Client: My target is TrbC, a type-F conjugative transfer pilin assembly protein from Gammaproteobacteria: MTRLCLLFLLVAQLSWVQVSWAQEPYPLSDEDKKIVEMSRSILQSAVDGSSEFIEPFAPVEQPVSLKHSDEWLIFASSSLGDSSLKQLFKEASATSAIVLFRGIPEGKTLGAAIRDWHTLMTGLDPVPQVRIDPKAFVHWRVTSVPAIFRIDDDKVTASALGVYSKDWLQRQIETGNTGSLGQRGPIHSILEPDLMQVAMQ

My starting design is an 80-residue minibinder: SDFRVEVRLNDGAYLEVFLDDEDDEIWFELKREDDDDDDDVDYRLSNDGSFEFRYKDDDGEEYRLIIYRDDDGLRLEIER

In silico complex, binder last:
Amino acid sequence: MTRLCLLFLLVAQLSWVQVSWAQEPYPLSDEDKKIVEMSRSILQSAVDGSSEFIEPFAPVEQPVSLKHSDEWLIFASSSLGDSSLKQLFKEASATSAIVLFRGIPEGKTLGAAIRDWHTLMTGLDPVPQVRIDPKAFVHWRVTSVPAIFRIDDDKVTASALGVYSKDWLQRQIETGNTGSLGQRGPIHSILEPDLMQVAMQ
Amino acid sequence: SDFRVEVRLNDGAYLEVFLDDEDDEIWFELKREDDDDDDDVDYRLSNDGSFEFRYKDDDGEEYRLIIYRDDDGLRLEIER
């Protein structure tokens, strides 16, 4: 009975308000839930005297990271041994995490190290990204491996030692566990010399 | 056939090293983090040559990067 009147009112509002859509085509109960949630948010903002009345969701609505500041990093070393490295590369491949080494294993050429890593990636598709980045080890204060980091906007959202599971760390973040989560598995020393320190006199 | 390793140097310079599975060859480029593809330098090391360039970090320290091939494969040396 009143449903034709609701459609008529919505058409009249569209003539005056440019908002094309969204708030009107579906049953009021679904929209009512969204409106109630928004109203609760507005009430809390008014209590706090804040202007995030538009805020709670606008800045997140387009979090397109154009600078690739949002990364999963797995810090590794040959100290893990071939079996653990194969598994670590498999995890990185499956999750698009970047594997970081501090340098080249002592006694190896760059070419030999690259070939040895590639051999440990046999059958992986895609092949994981590998980076030799001694400054990342210093910057993030990584002194033992394996370590997994989630970086957002050049800041650590969460990190853990002795593990390299992205799914595990992501679940920690989703449950509100952030920052340094400490040692969660066996750790090893970093065997590769700092590539830039070897050059220093 | 498209394995890539980034070798991060100081202050936004990096060496991108490619392993070509089909030819069993290693290629490299010297790049910077600045988005400037026109400044990329592709280099393929000759059999008896070396590649040398100078690099200065944010602290003003100058380094020589020397890339050459020997009997054990591709070598990278960094000297002050």

Where does it sit?

Consultant: Its first strand pairs with the target strand spanning Val130 to Ile132, while its side chains cover the target helix bearing Ile114, Trp117 and His118. All structures and outcomes here are computed, not measured.

Client: Up, down or flat: how does Arg4Pro/Glu6Ala affect binding?

Consultant: Down, in prediction, with no reliable pose. Alanine cannot keep Glu6's salt bridge to target Arg131, and proline may distort the pairing strand. Either could be responsible.

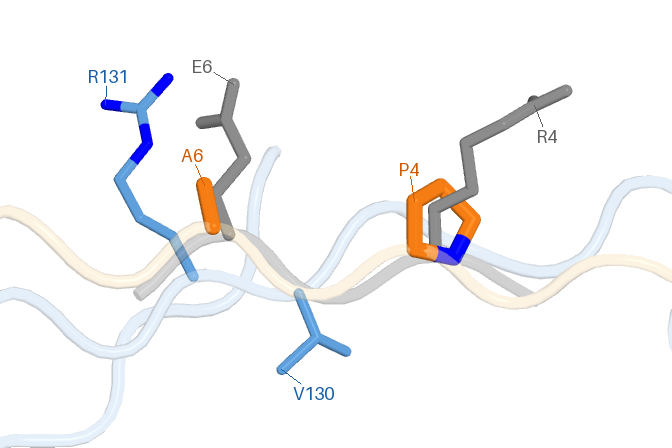
Arg4Pro/Glu6Ala is laid onto the earlier pose near target Val130 and Arg131, with old side chains gray, new ones orange and target residues blue. The close-ups each come from a single predicted structure, whose polar contacts are dashed; a bond that most other predictions lack is treated as absent in the text.

Client: Should I expect Arg4Glu/Arg8Leu to boost binding?

Consultant: No, expect about the same, in a different pose. Leu8 removes a positive charge beside target Arg131 and keeps the backbone hydrogen bond to Ile132, but brings no clear gain. The start remains the working design.

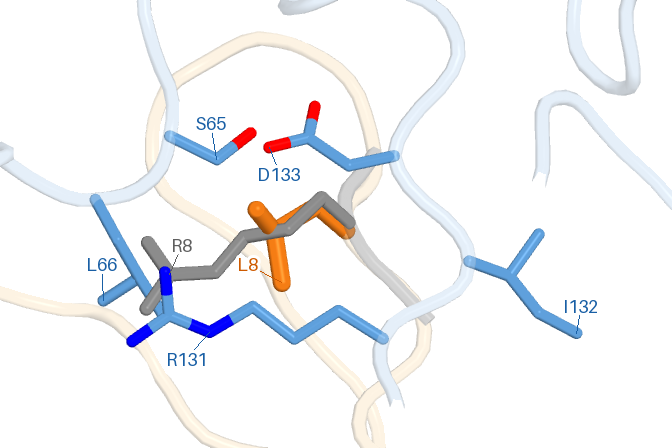
Arg8Leu appears in the new pose beside target Arg131, Ile132 and Asp133.

Client: Tell me whether Lys31His/Tyr43Arg/Leu74Phe/Glu77Lys affects binding.

Consultant: It seems to: predicted binding improves greatly, making this the working design. The pose differs. Phe74 keeps leucine's backbone bond to target Leu110 but loses the one to Gly111, Lys77 grazes target Ala199, and the other two make no lasting contact. These contacts don't explain the gain.

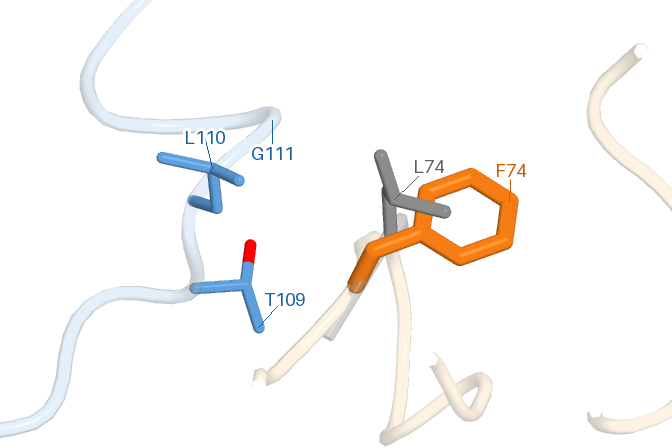
Leu74Phe is shown with target Thr109, Leu110 and Gly111.

Client: How does Phe3Val/Val7Asn/Arg8Lys/Asn10Leu alter recognition?

Consultant: Predicted recognition worsens sharply, and no convincing pose emerges. Phe3 normally fills a target hollow lined by Ile114, Trp117, Met121 and Val127, while Val7 covers target Ile132. Shrinking one and making the other polar plausibly costs hydrophobic packing.

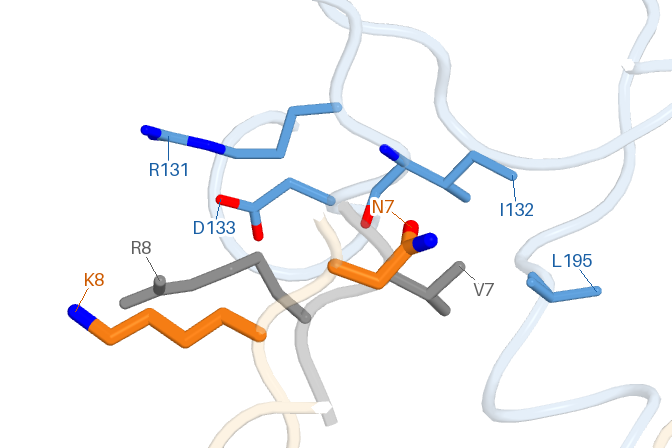
Val7Asn/Arg8Lys is laid onto the earlier pose near target Arg131, Ile132 and Asp133.

Client: Consider Phe3Met/Asn10Phe/Asp11Glu/Phe28Met. Does it raise, lower or preserve binding?

Consultant: Preserves it, as modelled, so the working design stays. Flexible, nonpolar Met3 reaches the same target residues as phenylalanine. In the shifted pose, Phe10 rests on target Met196, Glu11 retains a salt bridge to target Lys135, and position 28 stays peripheral.

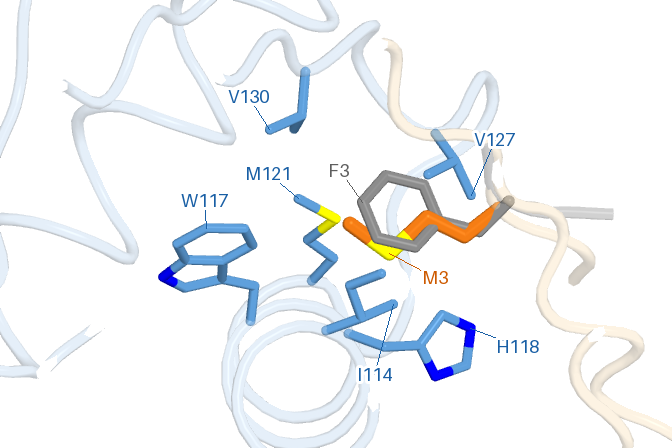
Phe3Met appears in the new pose among target Ile114, Trp117 and Met121.

Client: What is your best estimate for Phe3Tyr/Val5Ile/Asp70Phe/Arg75Ser: stronger, weaker or preserved binding?

Consultant: Much weaker, by this estimate, without a dependable pose. Phe3 and Val5 both lie against target Ile114 and Trp117, where an added hydroxyl and methyl might not fit. The two changes near target Thr109 could also contribute.

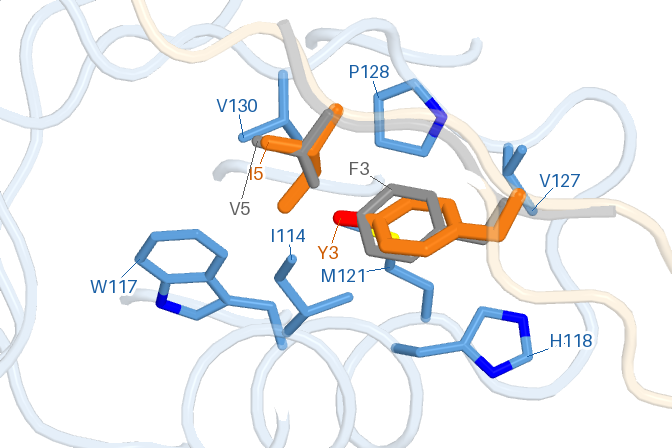
Phe3Tyr/Val5Ile is laid onto the earlier pose near target Ile114, Trp117 and Val130.

Client: Up, down or flat for Ser1Ala/Lys77Ile?

Consultant: Down, the prediction says. The binder sits differently, still skimming target His118 with position 1 but losing Lys77's faint touch on target Ala199. Such marginal contacts leave the decline unexplained.

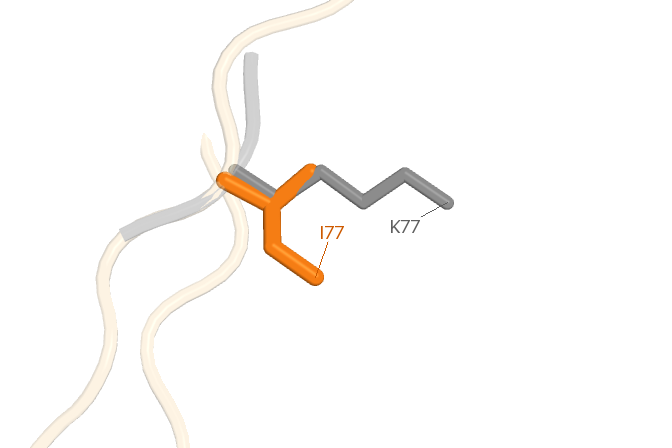
Lys77Ile appears in the new pose, with no target residue close enough to draw.

Client: Should I expect a boost from Ile26Phe/Glu33Ile?

Consultant: Yes, a boost is predicted, and this becomes the working design. Where Ile26 meets only target Arg115, Phe26 also covers Gly111 and Ile114. A broad ring probably suits the space beside glycine. However, Ile33 now brushes target Ser65 and a shift brings binder Asp70 onto target Thr109, so credit is uncertain.

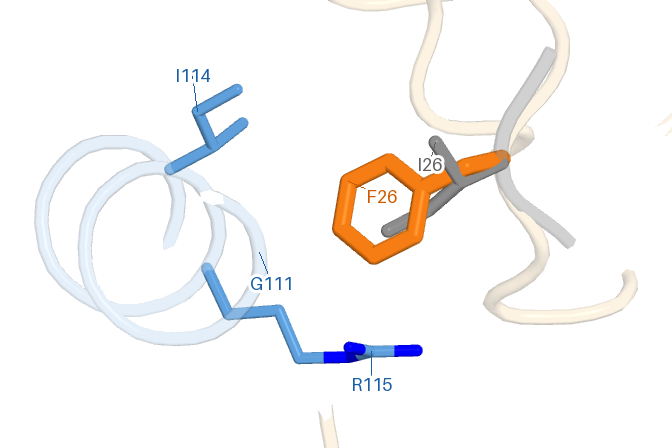
Ile26Phe is shown with target Gly111, Ile114 and Arg115.

Client: Tell me whether Arg8Gln/Asp11Asn/Phe26Met/Tyr55Trp affects binding.

Consultant: It seems to: modelled binding weakens greatly. Neutral Gln8 loses arginine's salt bridge to target Asp133, and binder Ile78 loses its backbone bond to target Ala199 as the pose shifts. Met26 keeps the ring's neighbours and Trp55 leans on target Met196, apparently without compensating.

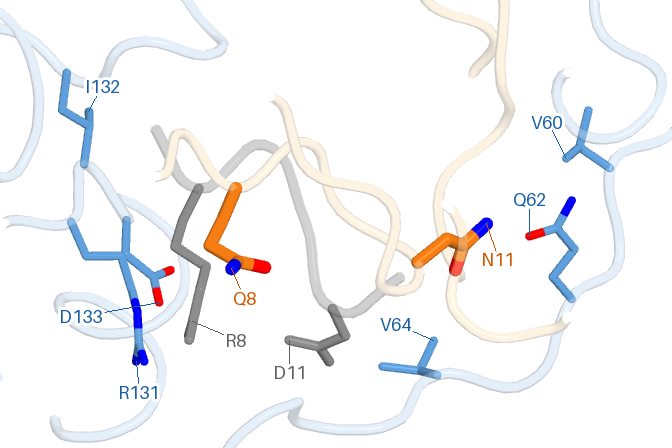
Arg8Gln/Asp11Asn appears in the new pose with target Val64, Arg131 and Asp133.

Client: How does Arg8Met/Leu19Tyr alter recognition?

Consultant: Computed recognition is essentially unchanged, and neither change is kept. Met8 trades the salt bridge for packing against target Leu66, while Tyr19 covers the same helix residues as leucine. That suggests the lost bridge alone doesn't explain the previous round.

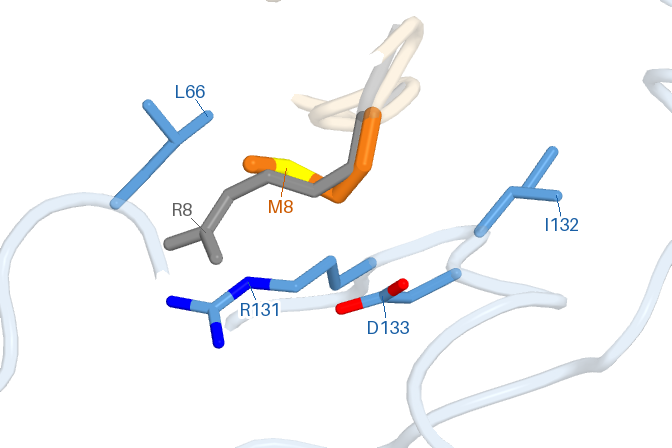
Arg8Met is shown with target Leu66, Arg131 and Asp133.

Client: Consider Phe3Arg/Glu6Asp/Leu9Phe/Phe74Leu. Does it raise, lower or preserve binding?

Consultant: Lowers it substantially, in prediction. Charged Arg3 retains only target His118 from the hollow, and shorter Asp6 swaps the salt bridge with target Arg131 for a hydrogen bond to Gln129. Positions 9 and 74 lose packing on target Met196 and Leu110, respectively. Any of these could matter.

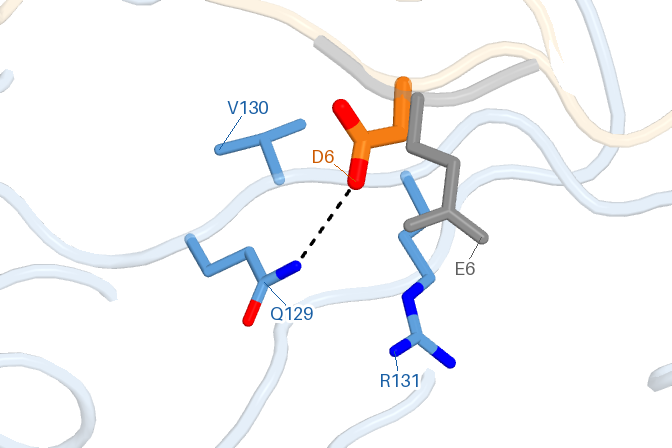
Glu6Asp is shown with target Gln129, Val130 and Arg131.

Client: Could you estimate whether Asp42Tyr/Arg75His strengthens, weakens or preserves binding?

Consultant: Weakens, by this estimate. Tyr42 just reaches target Val36, and His75 stays against target Thr109. The cost may lie in the shifted pose, which separates binder Leu9 from target Met196 and breaks binder Asp21's hydrogen bond to target His118.

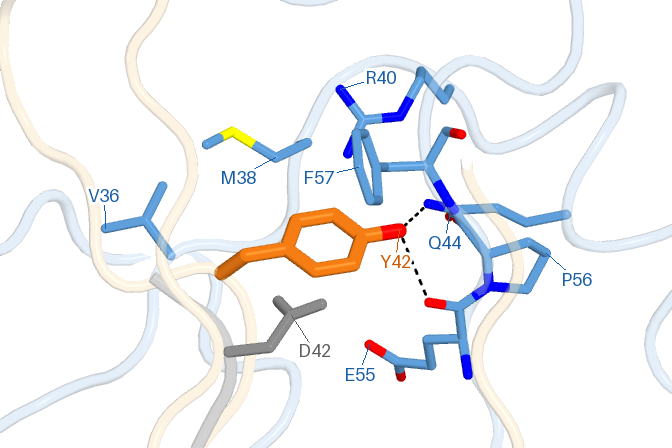
Asp42Tyr appears in the new pose near target Val36, Met38 and Arg40.

Client: Up, down or flat with Phe3Leu/Val7Ile?

Consultant: Flat, as computed, so neither carries forward. Leu3 stays in the hollow but no longer reaches target Trp117 or Val130. Ile7 keeps target Ile132 and adds Leu195, perhaps offsetting that loss.

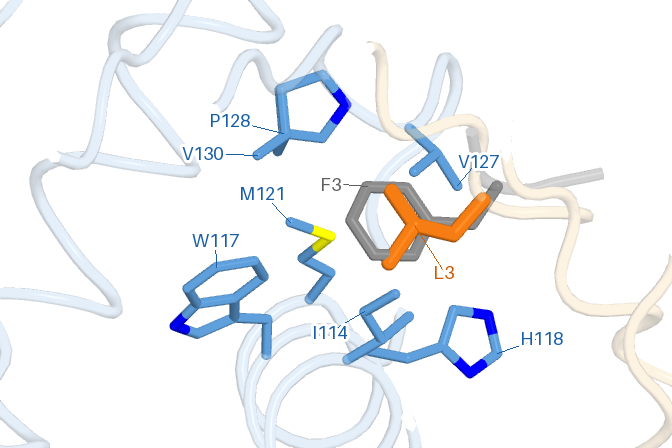
Phe3Leu appears in the new pose among target Ile114, Trp117 and Val130.

Client: Should I expect Phe3Trp/Arg4Lys/Leu19Ala/Phe74Met to boost binding?

Consultant: No, expect a steep decline. Trp3 gains a hydrogen bond to target Pro128's backbone but leaves Trp117. Ala19 seems too short, losing leucine's contacts with target Ile114, Arg115 and His118. Met74 also gives up packing against target Gly111, so the cause isn't isolated.

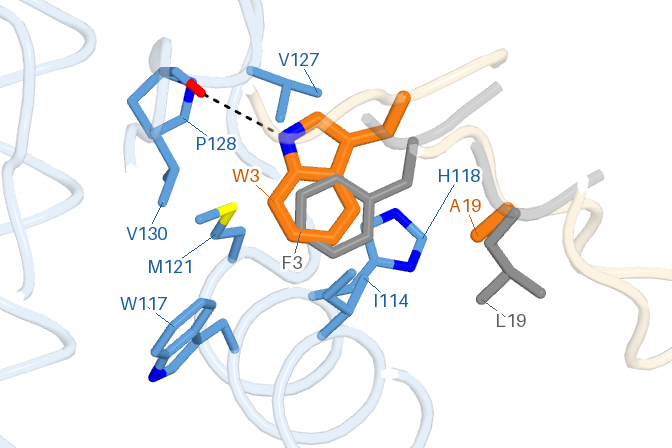
Phe3Trp/Leu19Ala appears in the new pose near target Ile114, His118 and Pro128.

Client: Tell me whether Val5Trp/Asp21Leu affects binding.

Consultant: It seems to: predicted binding weakens severely, leaving no trustworthy pose. Tryptophan probably overfills valine's space between target Ile114, Trp117, Val130 and Ile132. Leu21's side chain also cannot replace aspartate's hydrogen bond to target His118.

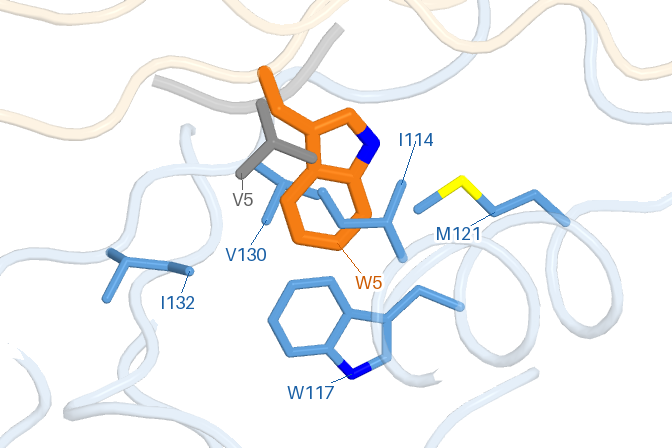
Val5Trp is laid onto the earlier pose among target Ile114, Trp117 and Ile132.

Client: How does Phe3Leu/Val5Ser/Phe26Thr/Arg75Thr alter recognition?

Consultant: Modelled recognition worsens greatly, and the binder's placement is uncertain. Leu3 is tolerated in an earlier round, so suspicion falls more on small, polar Ser5 and Thr26, which replace hydrophobic cover over target Ile114. Thr75 may contribute too.

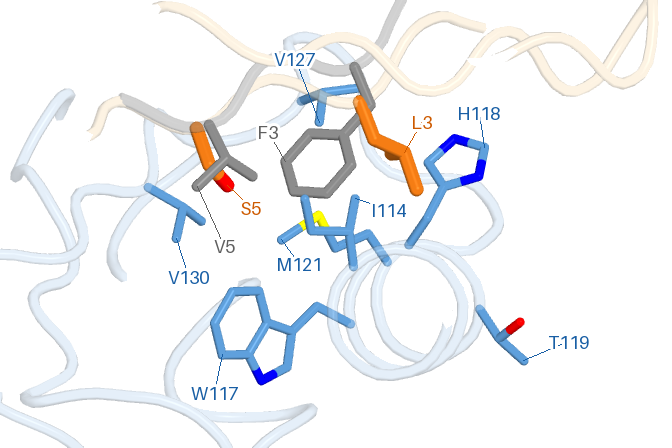
Phe3Leu/Val5Ser is laid onto the earlier pose near target Ile114, Trp117 and Val130.

Client: Consider Tyr14Arg/Asp39Leu/Arg54Thr/Phe74Leu. Does it raise, lower or preserve binding?

Consultant: Lowers it sharply, the prediction says. Of these positions, only 74 contacts the target, and leucine loses the ring's packing on target Gly111. The pose shifts, pulling binder Leu76 off target Leu110 and bringing binder Arg69 near target Arg115, a like charge. The other changes might act through the fold.

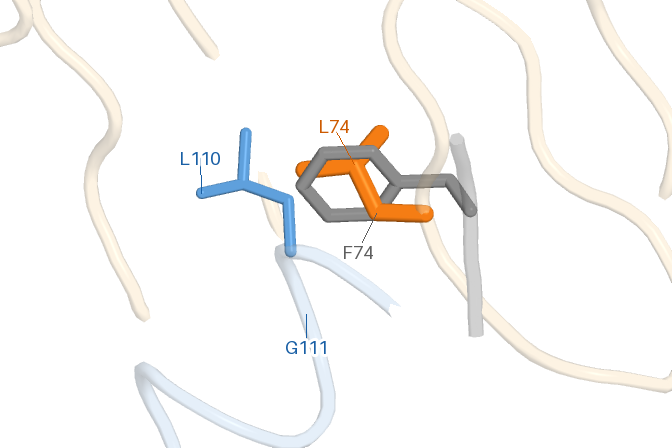
Phe74Leu appears in the new pose beside target Leu110 and Gly111.

Client: Which design comes out best?

Consultant: The one carrying Ile26Phe/Lys31His/Glu33Ile/Tyr43Arg/Leu74Phe/Glu77Lys, predicted to bind far better than the start, with a confidently modelled interface: SDFRVEVRLNDGAYLEVFLDDEDDEFWFELHRIDDDDDDDVDRRLSNDGSFEFRYKDDDGEEYRLIIYRDDDGFRLKIER

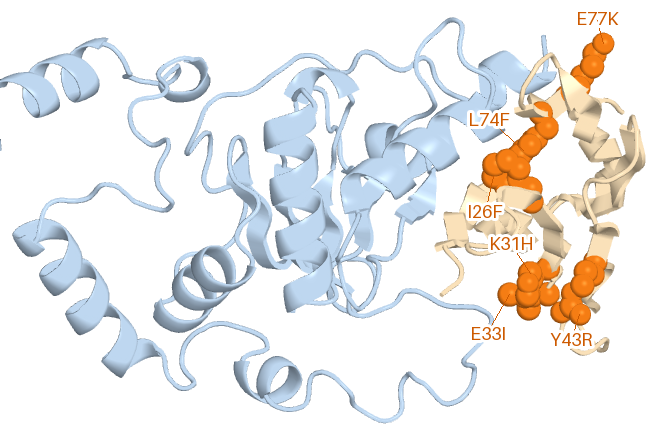
The final complex shows the target in pale blue and the binder in pale orange, with changed side chains as orange spheres.

Client: What does this target want from a binder?

Consultant: The predictions favor a strand whose positions 6 and 8 make backbone bonds to target Val130 and Ile132, with Glu6 bridging to target Arg131. Binder position 8 accepts arginine, leucine or methionine. Alongside, they favor hydrophobic binder residues: phenylalanine, methionine or leucine at 3, compact valine at 5, valine or isoleucine at 7, and leucine or tyrosine at 19. Phenylalanines at 26 and 74 cover the helix around target Gly111, while binder Leu9 and Ile78 meet target Met196.

They disfavor proline in the pairing strand, charge or a small residue at 3, bulk or polarity at 5, and trimming 19, 26 or 74. Because every round combines changes, these preferences remain inferences.